# Mutating a minibinder against a Shewanella RING-type protein

Our starting design is an 84-residue minibinder with four helices, and its target is a RING-type domain-containing protein from Shewanella, possibly just one domain of it. The binder's first helix lies against a helix near the target's N-terminus, while the other three reach its C-terminal helix. The loop after the binder's second helix runs alongside a target loop, backbone to backbone.

Target sequence: MGLGDNPYLILLRIASIVSHKDIMNTLFTYIKAIHHQASDVAIIDKLTKTNLYCDDGVQINEEETSYHFDNGVVICHRVERDNAPSELLCEECWISYEVIDSAQHAITPCRKTFHNACQESFWLKMQASIA

Starting design: RKRMTLEQKIEKVEAINKELDIAEKYFKKDPVAQILIENARYVALLKYGLKKDNAEDKGLAIWKKNLGNPEIISSLLKVFSMFQ

Co-folded model of the target and the binder:
Amino acid sequence: MGLGDNPYLILLRIASIVSHKDIMNTLFTYIKAIHHQASDVAIIDKLTKTNLYCDDGVQINEEETSYHFDNGVVICHRVERDNAPSELLCEECWISYEVIDSAQHAITPCRKTFHNACQESFWLKMQASIA
Amino acid sequence: RKRMTLEQKIEKVEAINKELDIAEKYFKKDPVAQILIENARYVALLKYGLKKDNAEDKGLAIWKKNLGNPEIISSLLKVFSMFQ
Repeated sequence: MGLGDNPYLILLRIASIVSHKDIMNTLFTYIKAIHHQASDVAIIDKLTKTNLYCDDGVQINEEETSYHFDNGVVICHRVERDNAPSELLCEECWISYEVIDSAQHAITPCRKTFHNACQESFWLKMQASIA
Repeated sequence: RKRMTLEQKIEKVEAINKELDIAEKYFKKDPVAQILIENARYVALLKYGLKKDNAEDKGLAIWKKNLGNPEIISSLLKVFSMFQ
């Protein structure tokens, strides 16, 4: 049974989740700080680069910010936007957080992505309710 | 990078919901699984950015209702990760 060919993929993943406890997301500690939420780490410097380009006739606005933390960690935050939101769709933007320098800390996951603003907003609100 | 149309996004969510309907029947007597399945329906809408059924608010309501149970919270995080 291959994962990509299984019509019951979600069922099998739900079954797996129900039967297992699992792993903390320590990258979240840094993402909280990037979004000005209370965190055990503090941003001490940041550098933002912007780029505007065309891909398949669509204008892409890219922002890349490298965040430097008080413990030596460096996280790269990228946002790519290509259109305005609508009544039916959230703002389509490709959002990523990536560990560039872990400074010997165990950070998991090393990369987290979101496909639109609503997906990220929900995740941030969800995480804030735990804190 | 591949862009999806609104129709393609709707089709993806409909396919996911068909799978969740099967899981709902399979886990009929498992109240934890039922929580995870309901959450997955809202998280699937969020994955494709569809602004219907108040998915963000309803997904958060499930989350907040279960804050006192670390195992359910951990499982809800895993469900969110399924749709990354």

Every structure and binding effect we discuss is computed, and none has been measured. Mutations are always in the binder, and each variant is built on and compared with the running best, initially the starting design.

## 1. Arg1→Gly

How does Arg1→Gly affect recognition of the target? Predicted recognition is essentially the same, so we keep the starting design. At the binder's tip, Arg1 forms a salt bridge with target Glu80 and rests against Trp94. Glycine instead makes a backbone hydrogen bond to target Asp56, while binder Lys2 takes over both old contacts, probably cushioning the change.

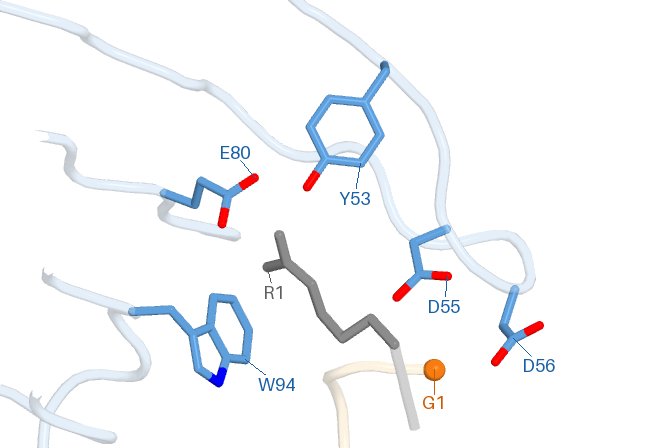
Arg1→Gly near target Asp56, Glu80 and Trp94, with the old side chain gray, the new residue orange and target residues blue. Here and below, any dashes link polar atoms that lie close in one sampled model; the discussion ignores those that don't recur across predictions.

## 2. Lys78→Glu

Weaker or stronger: the binder with Lys78→Glu? Neither, by prediction. This fourth-helix position loses its contact with target Asp22 and its hydrogen bond to the His20 backbone, but still touches Ile17. A positive charge seems dispensable here.

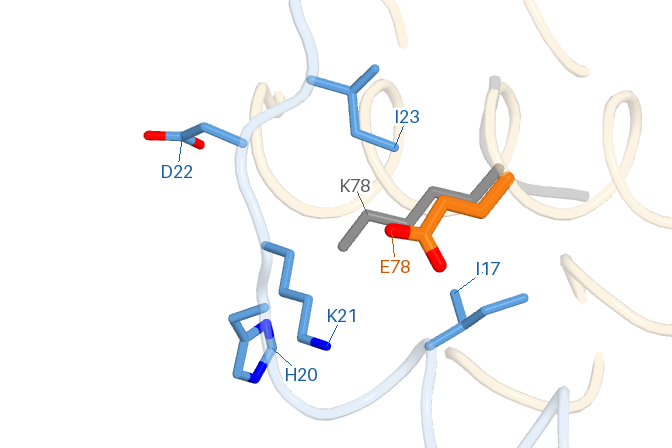
Lys78→Glu beside target Ile17, His20 and Asp22.

## 3. Lys51→Gly and Val79→Ile

Do Lys51→Gly and Val79→Ile sacrifice binding strength? Yes, predicted strength falls. Loop residue Lys51 lies across target Leu88, Leu89 and Cys90 and hydrogen-bonds to the Ser86 and Leu88 backbones, whereas Val79, in the fourth helix, only grazes target Ile14 and Ile17. The variant cannot be placed reliably. Losing the lysine looks the likelier cause, but neither mutation is tested alone.

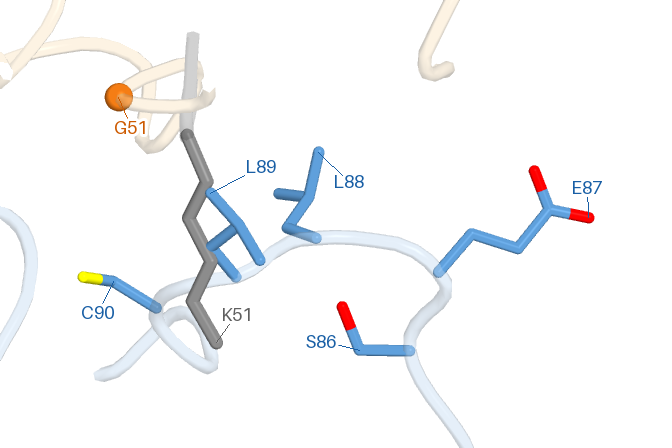
Lys51→Gly with target residues Ser86 through Cys90.

## 4. Gly49→Glu

Does the Gly49→Glu variant lose or gain affinity? It is predicted to lose a great deal. Gly49 joins the binder's loop to target Cys90 through a hydrogen bond between backbones. No dependable pose emerges with glutamate, but a side chain may crowd this close approach or disfavor a bend that glycine adopts easily.

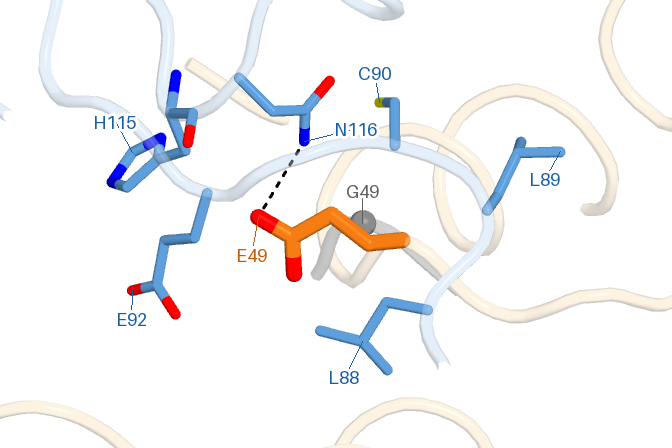
Gly49→Glu near target Cys90, Glu92 and Asn116.

## 5. Gly49→Tyr

What is the net effect of Gly49→Tyr? A large loss in predicted binding. The variant's placement is too uncertain to tell whether the bond to target Cys90 survives. Since an aromatic ring and an acid both fare badly, the trouble probably lies in giving up glycine rather than in charge.

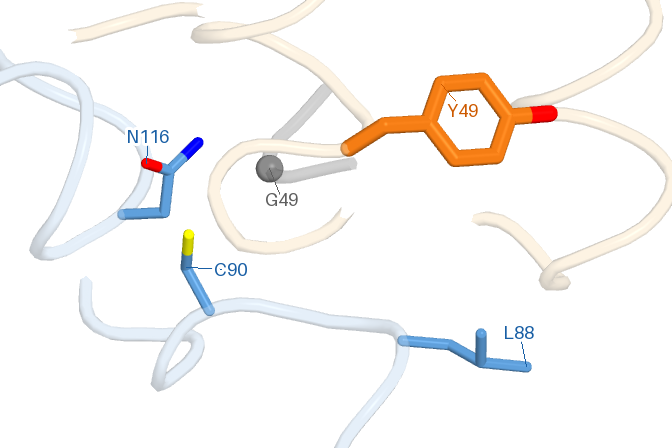
Gly49→Tyr laid onto the earlier design's pose, with target Leu88, Cys90 and Asn116.

## 6. Lys9→Thr

What does Lys9→Thr do to recognition? Recognition is predicted to suffer. From the first helix, Lys9 forms a salt bridge with target Glu92. We have no trustworthy pose for the variant, but short, neutral threonine cannot supply that charge pair, which may explain the loss.

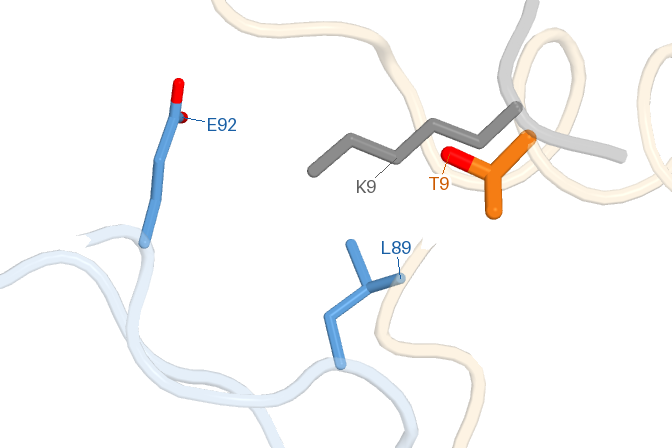
Lys9→Thr with target Leu89 and Glu92.

## 7. Gly49→Tyr and Phe80→Gly

Weaker or stronger: Gly49→Tyr together with Phe80→Gly? Far weaker in the prediction, with no reliable bound arrangement. Besides altering the loop beside target Cys90, this strips the fourth helix of a ring nestled among target Phe114, Gln119, Phe122, Trp123 and Met126. Gly49→Tyr is already very costly alone, so we cannot tell what Phe80→Gly adds.

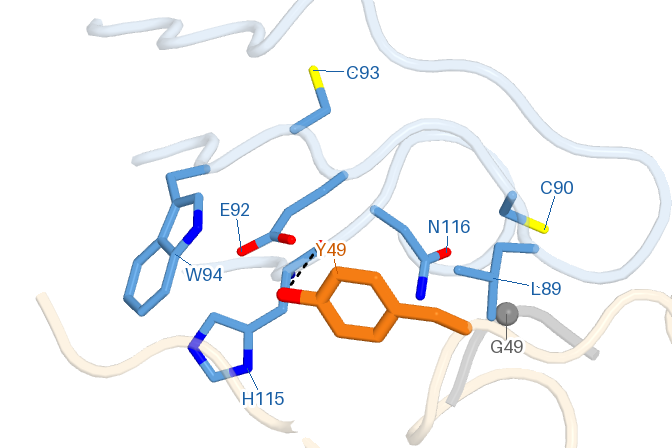
Gly49→Tyr near target Cys90, Trp94 and Asn116.

## 8. Arg1→Gln

Does Arg1→Gln sacrifice binding strength? No, modelled strength is preserved. Glutamine still leans on target Trp94 but gives up the salt bridge to Glu80, suggesting that this terminal charge pair contributes little.

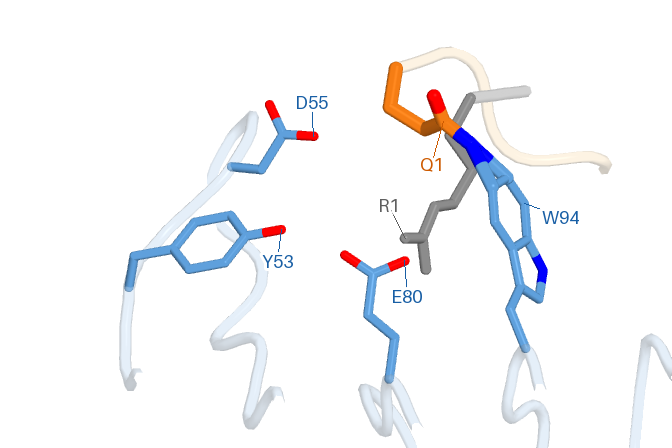
Arg1→Gln beside target Glu80 and Trp94.

## 9. Phe80→His

Can you tell whether Phe80→His loses or gains affinity? The prediction shows neither gain nor loss. Histidine keeps the packing against target Phe122, Trp123 and Met126, and trades contacts with Phe114 and Gln119 for a hydrogen bond to Lys112. Binder Met82 also leaves target Ile17, and binder Phe83 loses its bond to target Gln119. The retained ring and new polar contact may offset these losses.

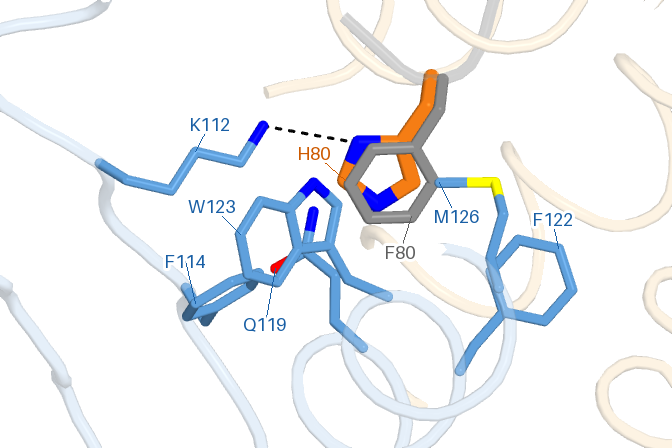
Phe80→His among target Lys112, Phe122, Trp123 and Met126.

## 10. Ile22→Met

What is the net effect on binding of Ile22→Met? None is predicted, and the starting design remains the running best. Ile22, in the first helix, touches target Tyr8. Methionine finds no lasting partner, and binder Ala23 loses touch with target Leu11, so both contacts appear minor.

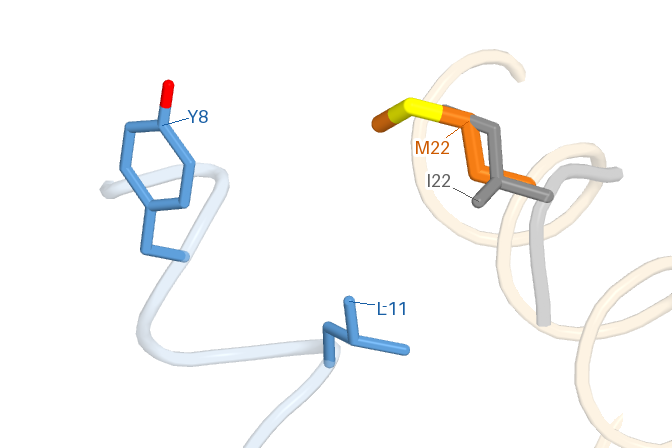
Ile22→Met with target Tyr8 and Leu11.

## 11. Trp63→Phe

How does recognition respond to Trp63→Phe? It is predicted to improve, and this variant becomes the running best. From the third helix, tryptophan touches target Met126 and Ile130 and hydrogen-bonds to Ser129 and the Met126 backbone. Phenylalanine forgoes those bonds and packs against all three residues, while binder Gln84 gains a hydrogen bond to the target's Thr113 backbone. The smaller, nonpolar ring may fit this largely hydrophobic patch better.

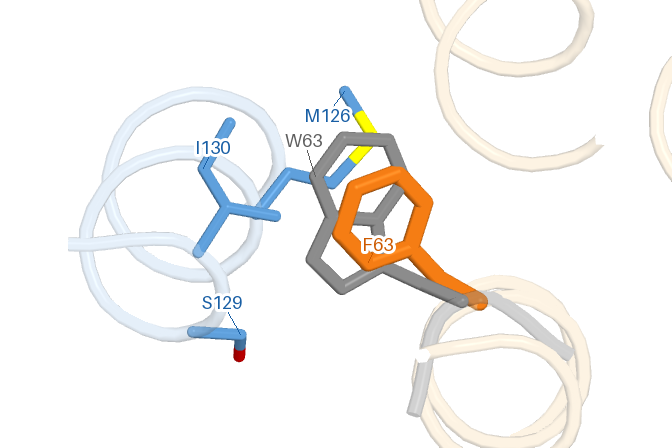
Trp63→Phe against target Met126, Ser129 and Ile130.

## 12. Arg1→Ile and Leu77→Val

Is the binder weaker or stronger with Arg1→Ile and Leu77→Val? Weaker, by prediction. Ile1 touches target Trp94 and His115, and the salt bridge to target Glu80 passes to binder Lys2. In the fourth helix, Leu77 rests on target Met126, which the shorter valine only brushes. Since position 1 tolerates other mutations, suspicion falls on Val77, although its effect is not isolated.

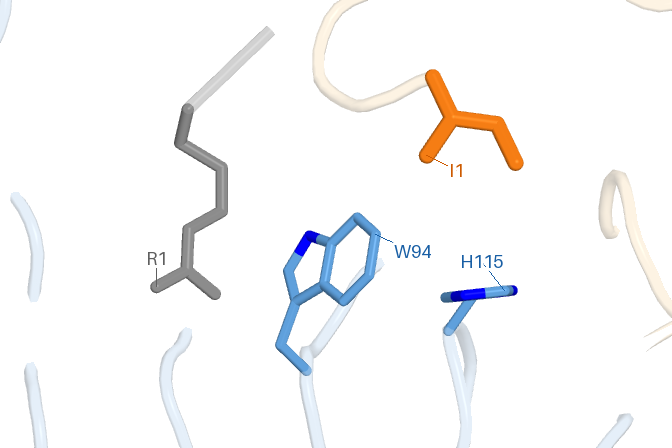
Arg1→Ile with target Trp94 and His115, the old binder laid onto the new pose.

## 13. Gly49→Tyr and Glu56→Arg

Is strength sacrificed with Gly49→Tyr and Glu56→Arg? Yes, predicted strength drops sharply, and the pose is uncertain. Glu56, in the third helix, hydrogen-bonds to target Ser121, touches Phe122 and pairs with Lys125. Arginine could repel that lysine, but replacing the glycine beside target Cys90 may explain the result by itself.

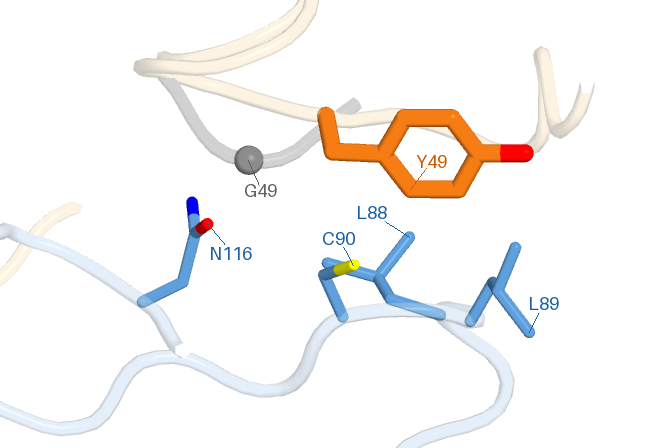
Gly49→Tyr near target Leu88, Leu89, Cys90 and Asn116.

## 14. Lys9→Asn

Relative to the running best, does Lys9→Asn lose or gain affinity? It loses predicted affinity. The salt bridge to target Glu92 disappears, and asparagine scarcely reaches target Leu89. Binder Leu6 picks up target Leu88, while binder Met82 leaves target Ile17. Threonine and asparagine both fall short here, pointing to a need for lysine's reach and charge.

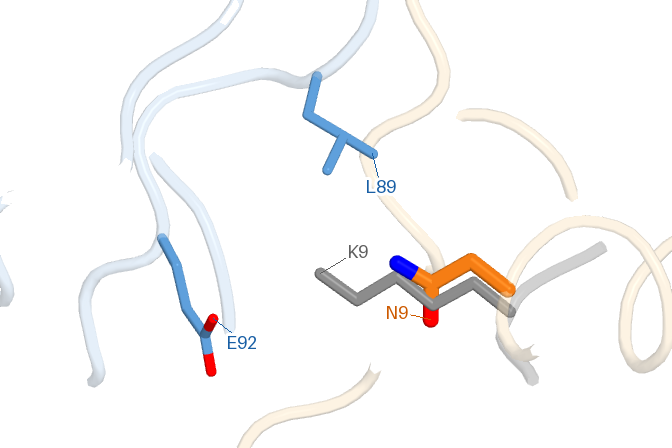
Lys9→Asn with target Leu89 and Glu92.

## 15. Ser74→Asn

What is the net effect of giving the running best Ser74→Asn? A gain in predicted binding, so we carry it forward alongside Phe63. Ser74, in the fourth helix, hydrogen-bonds to the backbone of target Asp22, a residue that asparagine merely skims. Binder Lys78 also loses its contacts with target Lys21. These changes do not explain the gain.

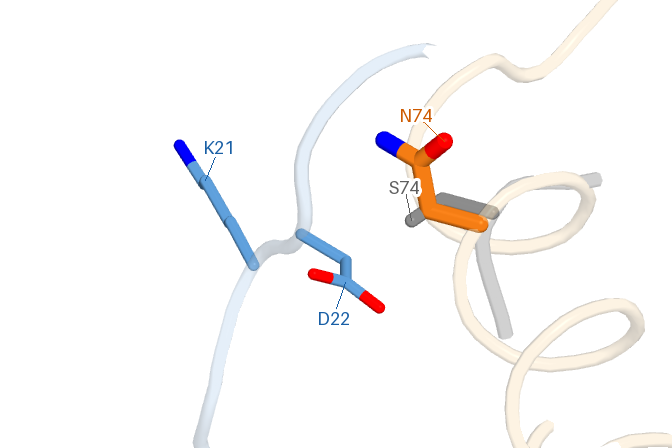
Ser74→Asn beside target Lys21 and Asp22.

## 16. Leu46→Ser

How well does the binder recognise its target after Leu46→Ser? Predicted recognition suffers greatly. Leu46, in the second helix, packs against target Cys118 and Phe122. Serine keeps the backbone hydrogen bond to target Asn116 and still touches Phe122, but loses Cys118. Binder Leu60 and Leu77 also lose target Phe122 and Met126, respectively. Leucine probably supports a wider hydrophobic cluster, for which new polar contacts from binder Asn74 and Lys78 to target Asp22 seem a poor substitute.

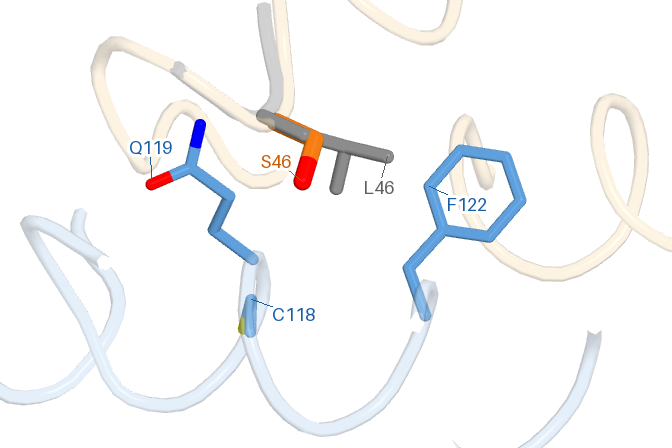
Leu46→Ser with target Cys118, Gln119 and Phe122.

## 17. Ala33→Lys and Lys47→Arg

Weaker or stronger: the binder with Ala33→Lys and Lys47→Arg? Stronger, by prediction, and both second-helix mutations join the running best. Where alanine hardly reaches target Ile14, lysine lies against Ile14 and Ala15, plausibly using its long hydrocarbon stem. Arg47 keeps the backbone bond to target Asn116 and adds packing and a hydrogen bond with His115. Elsewhere, binder Arg3, Glu71 and Lys78 gain contacts with target Ile60, Ser19 and Val18, respectively. This variant alone cannot divide the credit.

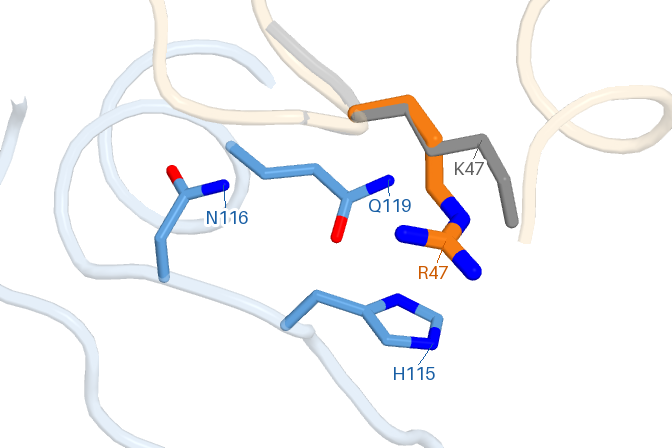
Lys47→Arg near target His115, Asn116 and Gln119.

## 18. Arg47→Lys

Does Arg47→Lys sacrifice binding strength? No, computed strength is preserved, and the running best keeps Arg47. Lysine retains the backbone bond to target Asn116 but loses His115, and binder Arg3 and Lys33 lose target Ile60 and Ala15, respectively. Because undoing the arginine changes so little, Ala33→Lys probably supplies most of the pair's gain.

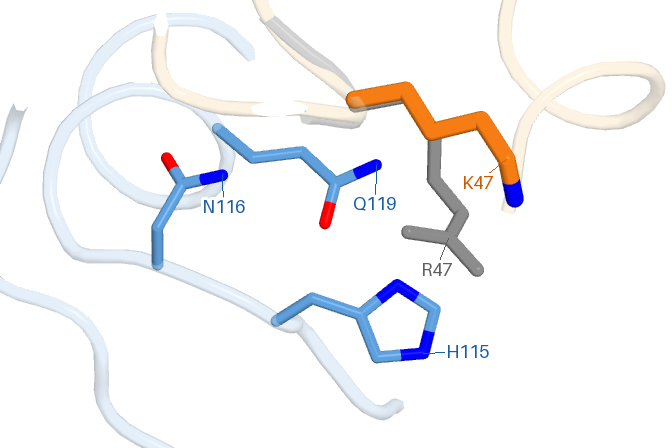
Arg47→Lys near target His115, Asn116 and Gln119.

## What this target wants from a binder

The overall best is variant 17, carrying Ala33→Lys, Lys47→Arg, Trp63→Phe and Ser74→Asn. It is predicted to bind far better than the starting design, with a confidently modelled interface.

Final design: RKRMTLEQKIEKVEAINKELDIAEKYFKKDPVKQILIENARYVALLRYGLKKDNAEDKGLAIFKKNLGNPEIINSLLKVFSMFQ

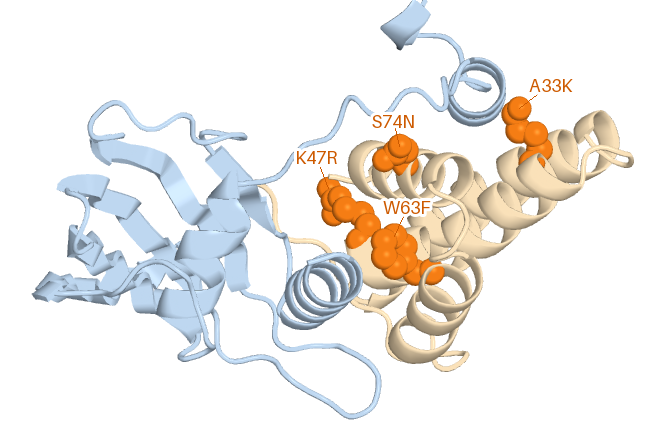
The final complex, with the target pale blue, the binder pale orange and side chains that differ from the start as orange spheres.

The predictions favor, above all, glycine at binder position 49, against the backbone of target Cys90, and a hydrophobic leucine at 46, against target Cys118 and Phe122. They also favor a long, positive side chain at 9 to meet target Glu92. Phenylalanine is preferred to tryptophan at 63, and asparagine to serine at 74, the latter for unclear reasons. Lysine at 33 probably helps by reaching target Ile14 and Ala15. Keeping binder Lys51 and Leu77 looks prudent, though that evidence comes from paired mutations.

There is more predicted freedom at binder positions 1, 22, 47 and 78, and position 80 accepts either phenylalanine or histidine. What the predictions advise against is adding a side chain at 49, putting a small polar residue at 46, or making position 9 short and neutral.